# Fitting a minibinder to the FDX-ACB domain of phenylalanine--tRNA ligase

An exposed β-sheet poses an awkward chemical problem. Nonpolar and charged side chains lie side by side, so a binder has to cover the former without stripping water from the latter and leaving them unpaired. The target here offers such a surface, bordered by loops and a helix. It is the FDX-ACB domain of the phenylalanine--tRNA ligase beta subunit from Rhodospirillum rubrum.

Target sequence: SPFQPVARDFAFVVEAGVAGDAVIKAARGADKALITDVVIFDVYQGDRLEAGRKSLALSVTLQPTDHTLSDEEIEAVSARIVGAVTKLTGGSLR

Starting minibinder, 85 residues: SEELRRLLREAEAYAEKAERGELSEEEAREAQRVLRRLARAVLRVEGVSDDERRRIYRVIEVFRSNVPSLRNAAEFLRRQAERAQ

This is the structural model for those sequences.
């Protein structure tokens, strides 16, 4: 694609038993046309979080096909990512 | 924490280069890694000092204004710093 990809990072707090793959799938499904990659680049579990919780840091790649994304479009897809992860995994944005 | 302070100094060094227009593409990629590690370090502490918070926000603004490829990592760091009180 000739259009610049955009990456956005998120941190979600989930129950420790939630599979990272479930979070990846939830985020990826938020916009199947625009989202081309989701990776976890950090996992944290420790005293700063409630017992039984962990934090997953995700990098989500947005690949436009027909225009350069505006800030408003990026915010809109970001909200869909947060909504999807929250709904499907019980996670909360940190 | 000592790790947070070390990473902040590294981020500041890259930010100085960015302000002078001297940040190479390779250095921008390394700065992205530093910013992500700094955000991770911020997430792991009870809070950051007022001095650390001001320095973090200064670094964020420098990268946001001067290095478009780092806006992703800078925004992530901002969110963690806001929550760290």
């Amino acid at each position: 694609s000739p259009f610049q990809p955009v990456a956005r990072d998120f941190a979600f707090v989930v129950e420790a038993g939630v599979a990272g793959d479930a979070v990846i799938k939830a985020a990826r499904g938020a916009d199947k046309a625009l989202i081309t990659d989701v990776v976890i680049f950090d996992v944290y579990q420790g005293d700063r979080l409630e017992a039984g919780r962990k934090s997953l840091a995700l990098s989500v790649t947005l690949q436009p096909t027909d225009h350069t994304l505006s800030d408003e479009e990026i915010e809109a897809v970001s909200a869909r990512i947060v909504g999807a992860v929250t709904k499907l995994t019980g996670g909360s944005l940190r | 924490s000592e790790e947070l302070r070390r990473l902040l100094r590294e981020a500041e060094a890259y930010a100085e280069k960015a302000e002078r227009g001297e940040l190479s593409e390779e250095e921008a990629r390394e700065a992205q890694r530093v910013l992500r590690r700094l955000a991770r370090a911020v997430l792991r502490v009870e809070g950051v000092s007022d001095d650390e918070r001001r320095r973090i926000y200064r670094v964020i603004e420098v990268f946001r204004s001067n290095v478009p490829s780092l806006r992703n990592a800078a925004e992530f760091l901002r969110r963690q710093a806001e929550r760290a009180q």

All structures and binding outcomes here are computed, and none comes from an experiment. Each variant is made from the baseline, the best design up to that point, and compared with it. Mutations always refer to the binder.

## 1. R40->Y, L43->T and R83->V

The starting design has no reliable pose on the target, so its contacts are unknown. What follows from R40->Y and L43->T in helix 2, with R83->V in helix 4?

The variant is predicted to bind worse, and the start remains the baseline. Its pose is also uncertain, so no contact explains the result.

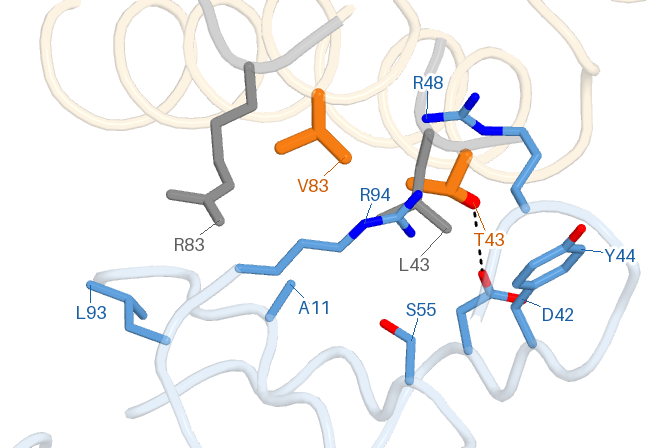
L43->T and R83->V, with old side chains in gray, new ones in orange and target residues, including Y44, R48 and R94, in blue. Here and below, any dashes link polar atoms that lie close in one sampled model; the description keeps to bonds found in a majority of the models.

## 2. E46->D, N72->I and F76->L

E46->D shortens an acidic loop residue, while N72->I and F76->L put aliphatic side chains on helix 4. With no known contacts for the old residues, how does this set fare?

The calculation disfavors it, and it is dropped. The binder still cannot be placed with confidence, which leaves the cause open.

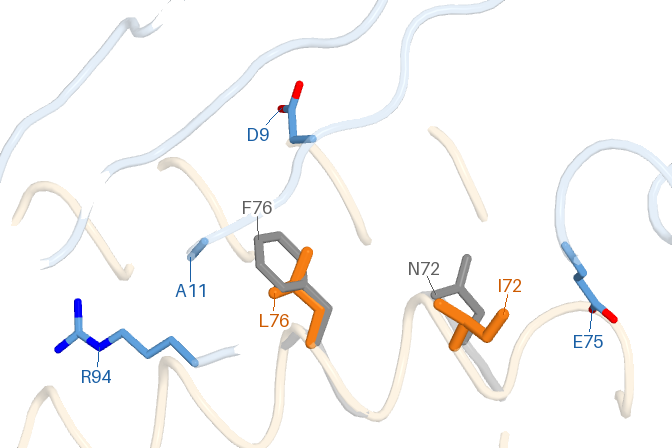
F76->L and N72->I near target D9, A11, E75 and R94, with the old binder laid onto the new pose.

## 3. Y14->I, N72->E and A84->L

Y14->I removes a ring from helix 1, while N72->E and A84->L add charge and bulk to helix 4. The old residues again have no assignable partners. What is the effect?

Together the mutations are predicted to be harmful, so the baseline stands. No dependable pose emerges to suggest why.

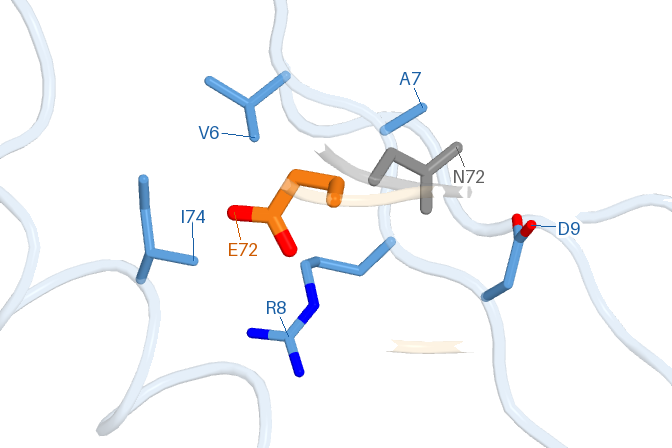
N72->E with target V6, A7, R8, D9 and I74.

## 4. R44->H, V45->D and N72->I

Still without contacts to go on, what should one expect from R44->H in helix 2, V45->D in the following loop and N72->I in helix 4?

Predicted binding is about unchanged, and the mutations are not kept. Contacts can now be read, however. Binder H44 hydrogen-bonds to target D42 and rests against it and Y44. Binder D45 makes a backbone hydrogen bond with target R48, and binder I72 lies against target R8. Plausible contacts alone evidently do not ensure a better prediction.

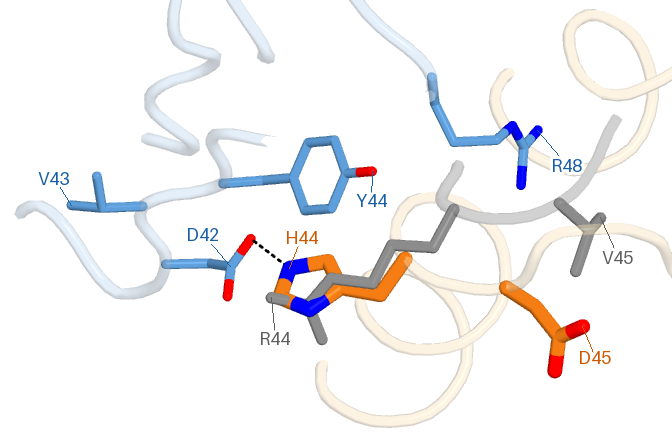
R44->H and V45->D beside target D42, V43, Y44 and R48.

## 5. R40->N, R44->W and N72->F

R40->N and R44->W remove arginines from helix 2, and N72->F adds a ring to helix 4. None of the old residues has a known partner. How does the exchange turn out?

This variant is predicted to bind better and becomes the baseline. Binder N40 touches target D42, while W44 settles among target Y44, R48, L49, S55 and R94. Binder F72 covers target V6, R8 and I74. The rings probably bury nonpolar surface, including the hydrocarbon stems of arginines, although no single mutation can take the credit.

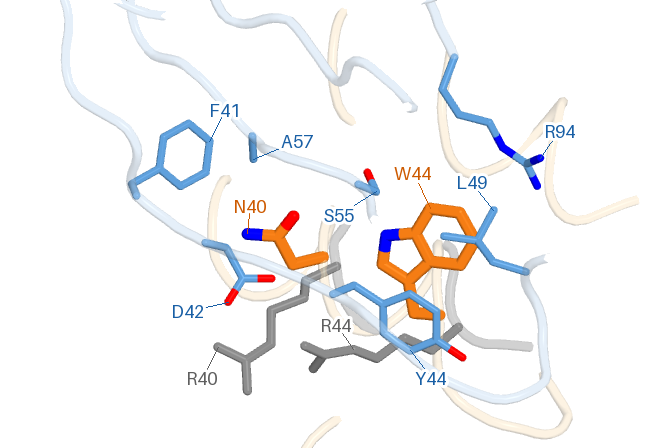
R44->W and R40->N among target residues including D42, Y44, L49 and R94.

## 6. V42->T

Binder V42, in helix 2, makes no lasting contact with the target. Does V42->T, which swaps a methyl group for a hydroxyl, matter?

It is predicted to be harmless but brings no gain, so valine stays. Threonine likewise finds no steady partner, which probably explains the indifference.

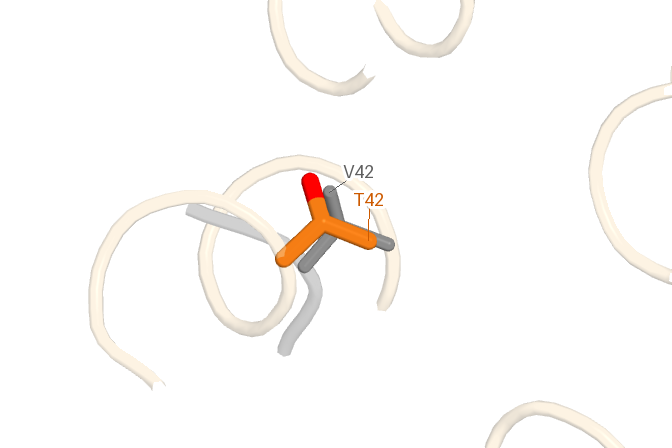
V42->T, with no target residue near enough to be drawn.

## 7. W44->V and F76->Y

Binder W44 contacts target Y44, R48, L49, S55 and R94, and binder F76 lies on the target strand at D9, F10 and A11. What do W44->V and F76->Y do?

The pair is disfavored by the calculation and set aside. Binder V44 reaches only target Y44, while Y76 keeps its predecessor's partners and adds target F41. Elsewhere, binder L43 gains contacts with target Y44 and R48, but binder N40 leaves target D42. Lost packing at position 44 is a likely cost, though the new hydroxyl may contribute.

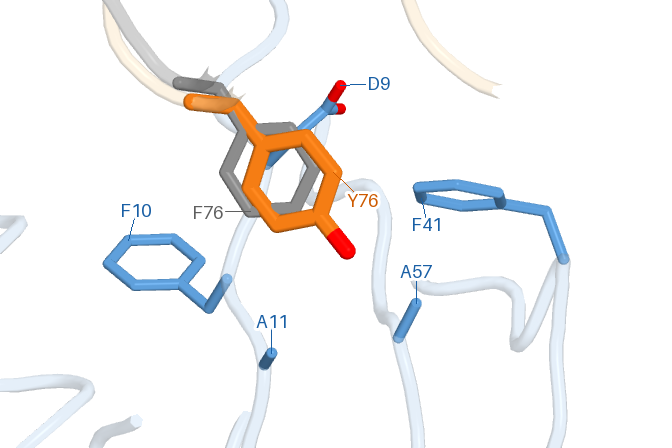
F76->Y against target D9, F10, A11, F41 and A57.

## 8. N40->M, F72->W and R79->E

Binder N40 touches target D42, and F72 covers target V6, R8 and I74. Binder R79, in helix 4, leans on target L93 and hydrogen-bonds to the backbone of target R94. How do N40->M, F72->W and R79->E compare?

The variant is predicted to bind far better, and all three mutations carry forward. Binder M40 spreads over target F41, D42 and A57, and W72 adds target E75 to the earlier ring's partners. Binder E79 only grazes target R8, while binder R83 takes over the bond to the R94 backbone. Fuller packing at 40 and 72 plausibly drives the gain, and E79 may simply be a passenger.

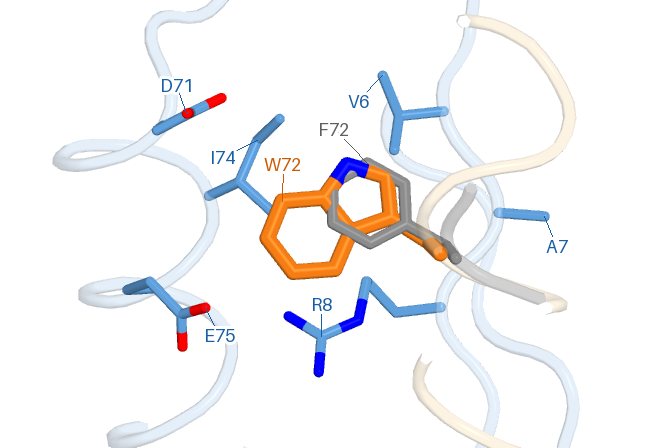
F72->W with target residues including V6, R8, I74 and E75.

## 9. W44->I, E46->Y and F76->K

Binder W44 now sits against target Y44, R48, L49 and S55, with a backbone hydrogen bond to R48. Binder E46 brushes that same arginine, and F76 covers target D9, F10, A11 and F41. What comes of W44->I, E46->Y and F76->K?

The calculation strongly disfavors the combination, and the baseline holds. The binder no longer has a reliable pose. Removing both aromatic side chains, and putting a charge on a largely nonpolar patch, may leave too little to seat it.

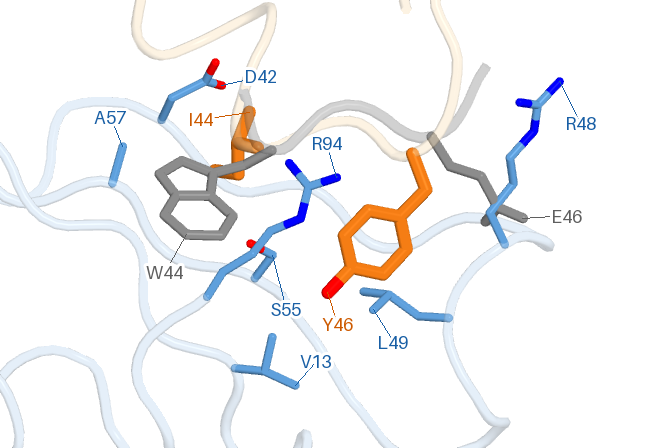
W44->I and E46->Y near target D42, R48, L49 and R94, with the old binder laid onto the new pose.

## 10. W44->F

W44->F puts a smaller ring where the binder's tryptophan meets target Y44, R48, L49 and S55. How does the prediction respond?

Phenylalanine is predicted to bind worse and is not adopted. It keeps the same partners and the backbone hydrogen bond, so the local contacts do not explain the drop. Farther away, binder E46 gains a salt bridge to target R48, while binder M40 loses target F41 and binder R83 loses target R94. The smaller ring may subtly shift the whole binder.

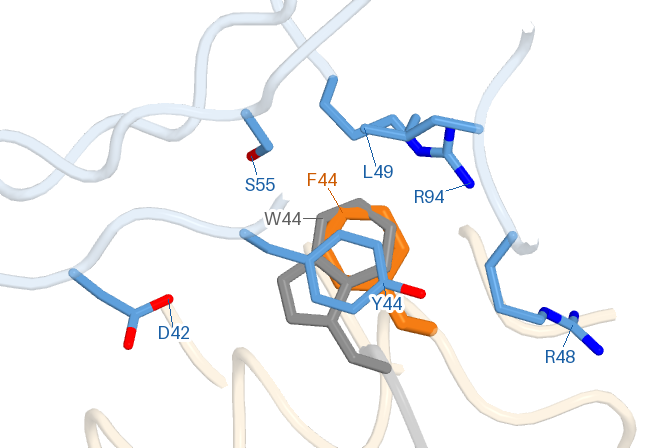
W44->F among target D42, Y44, R48, L49, S55 and R94.

## 11. W72->N

Binder W72 spans V6 and R8 on a target strand and I74 and E75 on a target helix. What happens with W72->N alone?

The mutation is predicted to be harmful, so tryptophan stays. Binder N72 touches target A7 and hydrogen-bonds to target D9, but does not reach the helix. Binder R71 also loses its salt bridge to target D71. An exposed hydrogen bond, competing with water, probably cannot replace the surface that a large ring buries.

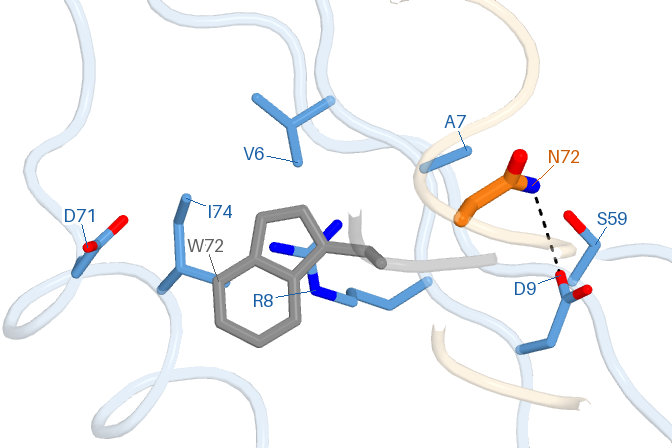
W72->N with target residues including A7, R8, D9 and I74.

## 12. M40->N, L43->Q and E79->D

Binder M40 covers target F41, D42 and A57. Binder L43 only skims target A11 and R48, as E79 does target R8. Where do M40->N, L43->Q and E79->D lead?

The variant is predicted to bind far worse and is discarded. Binder N40 hydrogen-bonds to target D42 and Q43 to target R94, while D79 has no stable partner. Hydrogen bonds from binder W44 and R83 disappear. The new polar contacts seem a poor exchange for packing on the sheet, though the mutations' effects cannot be separated.

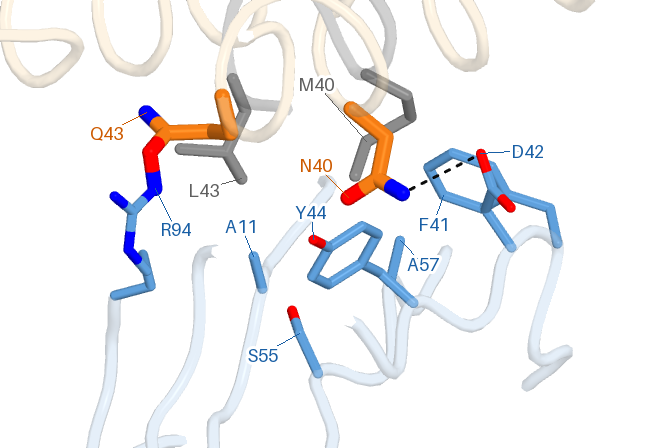
M40->N and L43->Q facing target residues including F41, D42, A57 and R94.

## 13. V45->K

The binder's loop residue V45 makes a backbone hydrogen bond with target R48. What does V45->K do so near a positive charge?

It is predicted to be slightly helpful and enters the baseline. K45 itself makes only glancing contact with target R48, but binder E46 gains a salt bridge to it. The benefit may be indirect, although that bridge also appears in disfavored variants 10 and 11.

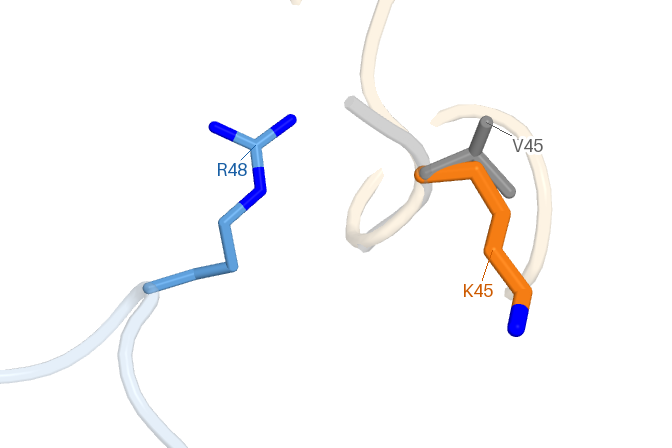
V45->K beside target R48.

## 14. W44->R and E79->R

Binder W44 contacts target Y44, R48, L49, S55 and R94, with a backbone hydrogen bond to R48, while E79 hardly reaches target R8. What results from W44->R and E79->R?

The calculation favors the pair, and both are kept. Binder R44 still lies against target Y44, and adds a salt bridge to target D42 and a hydrogen bond to the backbone of target V43. Binder R79 rests on target L93 and R94 and, like binder Q80, hydrogen-bonds to the R94 backbone. These gains apparently outweigh losing the binder's E46 salt bridge and bringing its R83 near the like-charged target R94. Neither arginine is tested alone, so either could supply the benefit.

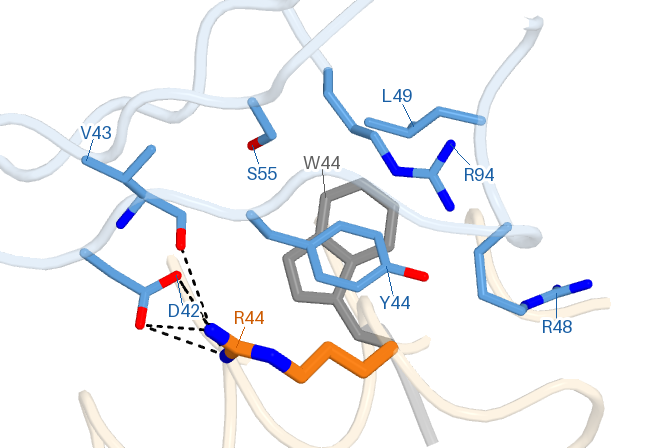
W44->R with target residues including D42, V43, Y44 and R48.

## What the predictions favor at this site

Variant 14 is the best design overall, with the sequence: SEELRRLLREAEAYAEKAERGELSEEEAREAQRVLRRLAMAVLRKEGVSDDERRRIYRVIEVFRSNVPSLRWAAEFLRRQAERAQ

It has a confidently modelled interface and is predicted to bind far better than the start. Since positions 44 and 79 return to arginine, the net mutations are just R40->M, V45->K and N72->W.

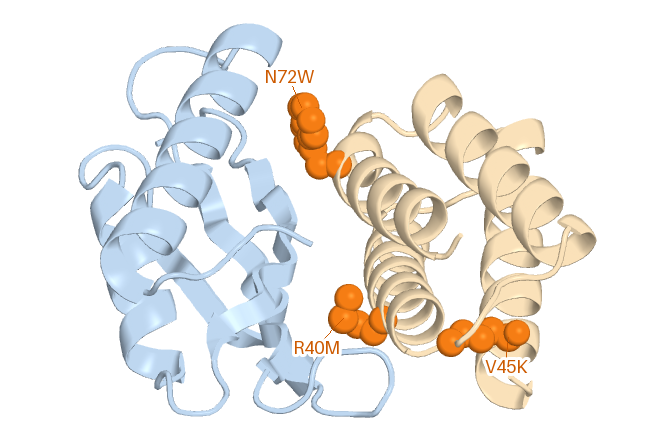
The whole final complex, with the target in pale blue, the binder in pale orange and side chains that differ from the start as orange spheres.

The predictions favor nonpolar packing from binder helices 2 and 4: methionine at 40 over target F41 and A57, tryptophan at 72 across target R8, I74 and E75, and phenylalanine at 76 along target D9 to A11. Of these, only W72 is supported by an isolated mutation.

Around this core, they favor long side chains that can both pack and make polar bonds. Binder R44 pairs with target D42 while lying on target Y44, and binder R79 engages target L93 and R94. Tryptophan also serves at 44, and is preferred to phenylalanine. Binder L43 contacts target Y44 and R94, and lysine at 45 gives a slight predicted advantage. Binder R36 and R71, never varied, form salt bridges with target D9 and D71 respectively.

The calculations disfavor asparagine in place of the binder's W72. On the weaker evidence of combined mutations, they also argue against replacing M40 and L43 with polar amides, placing valine or isoleucine at 44, and giving up the ring at 76.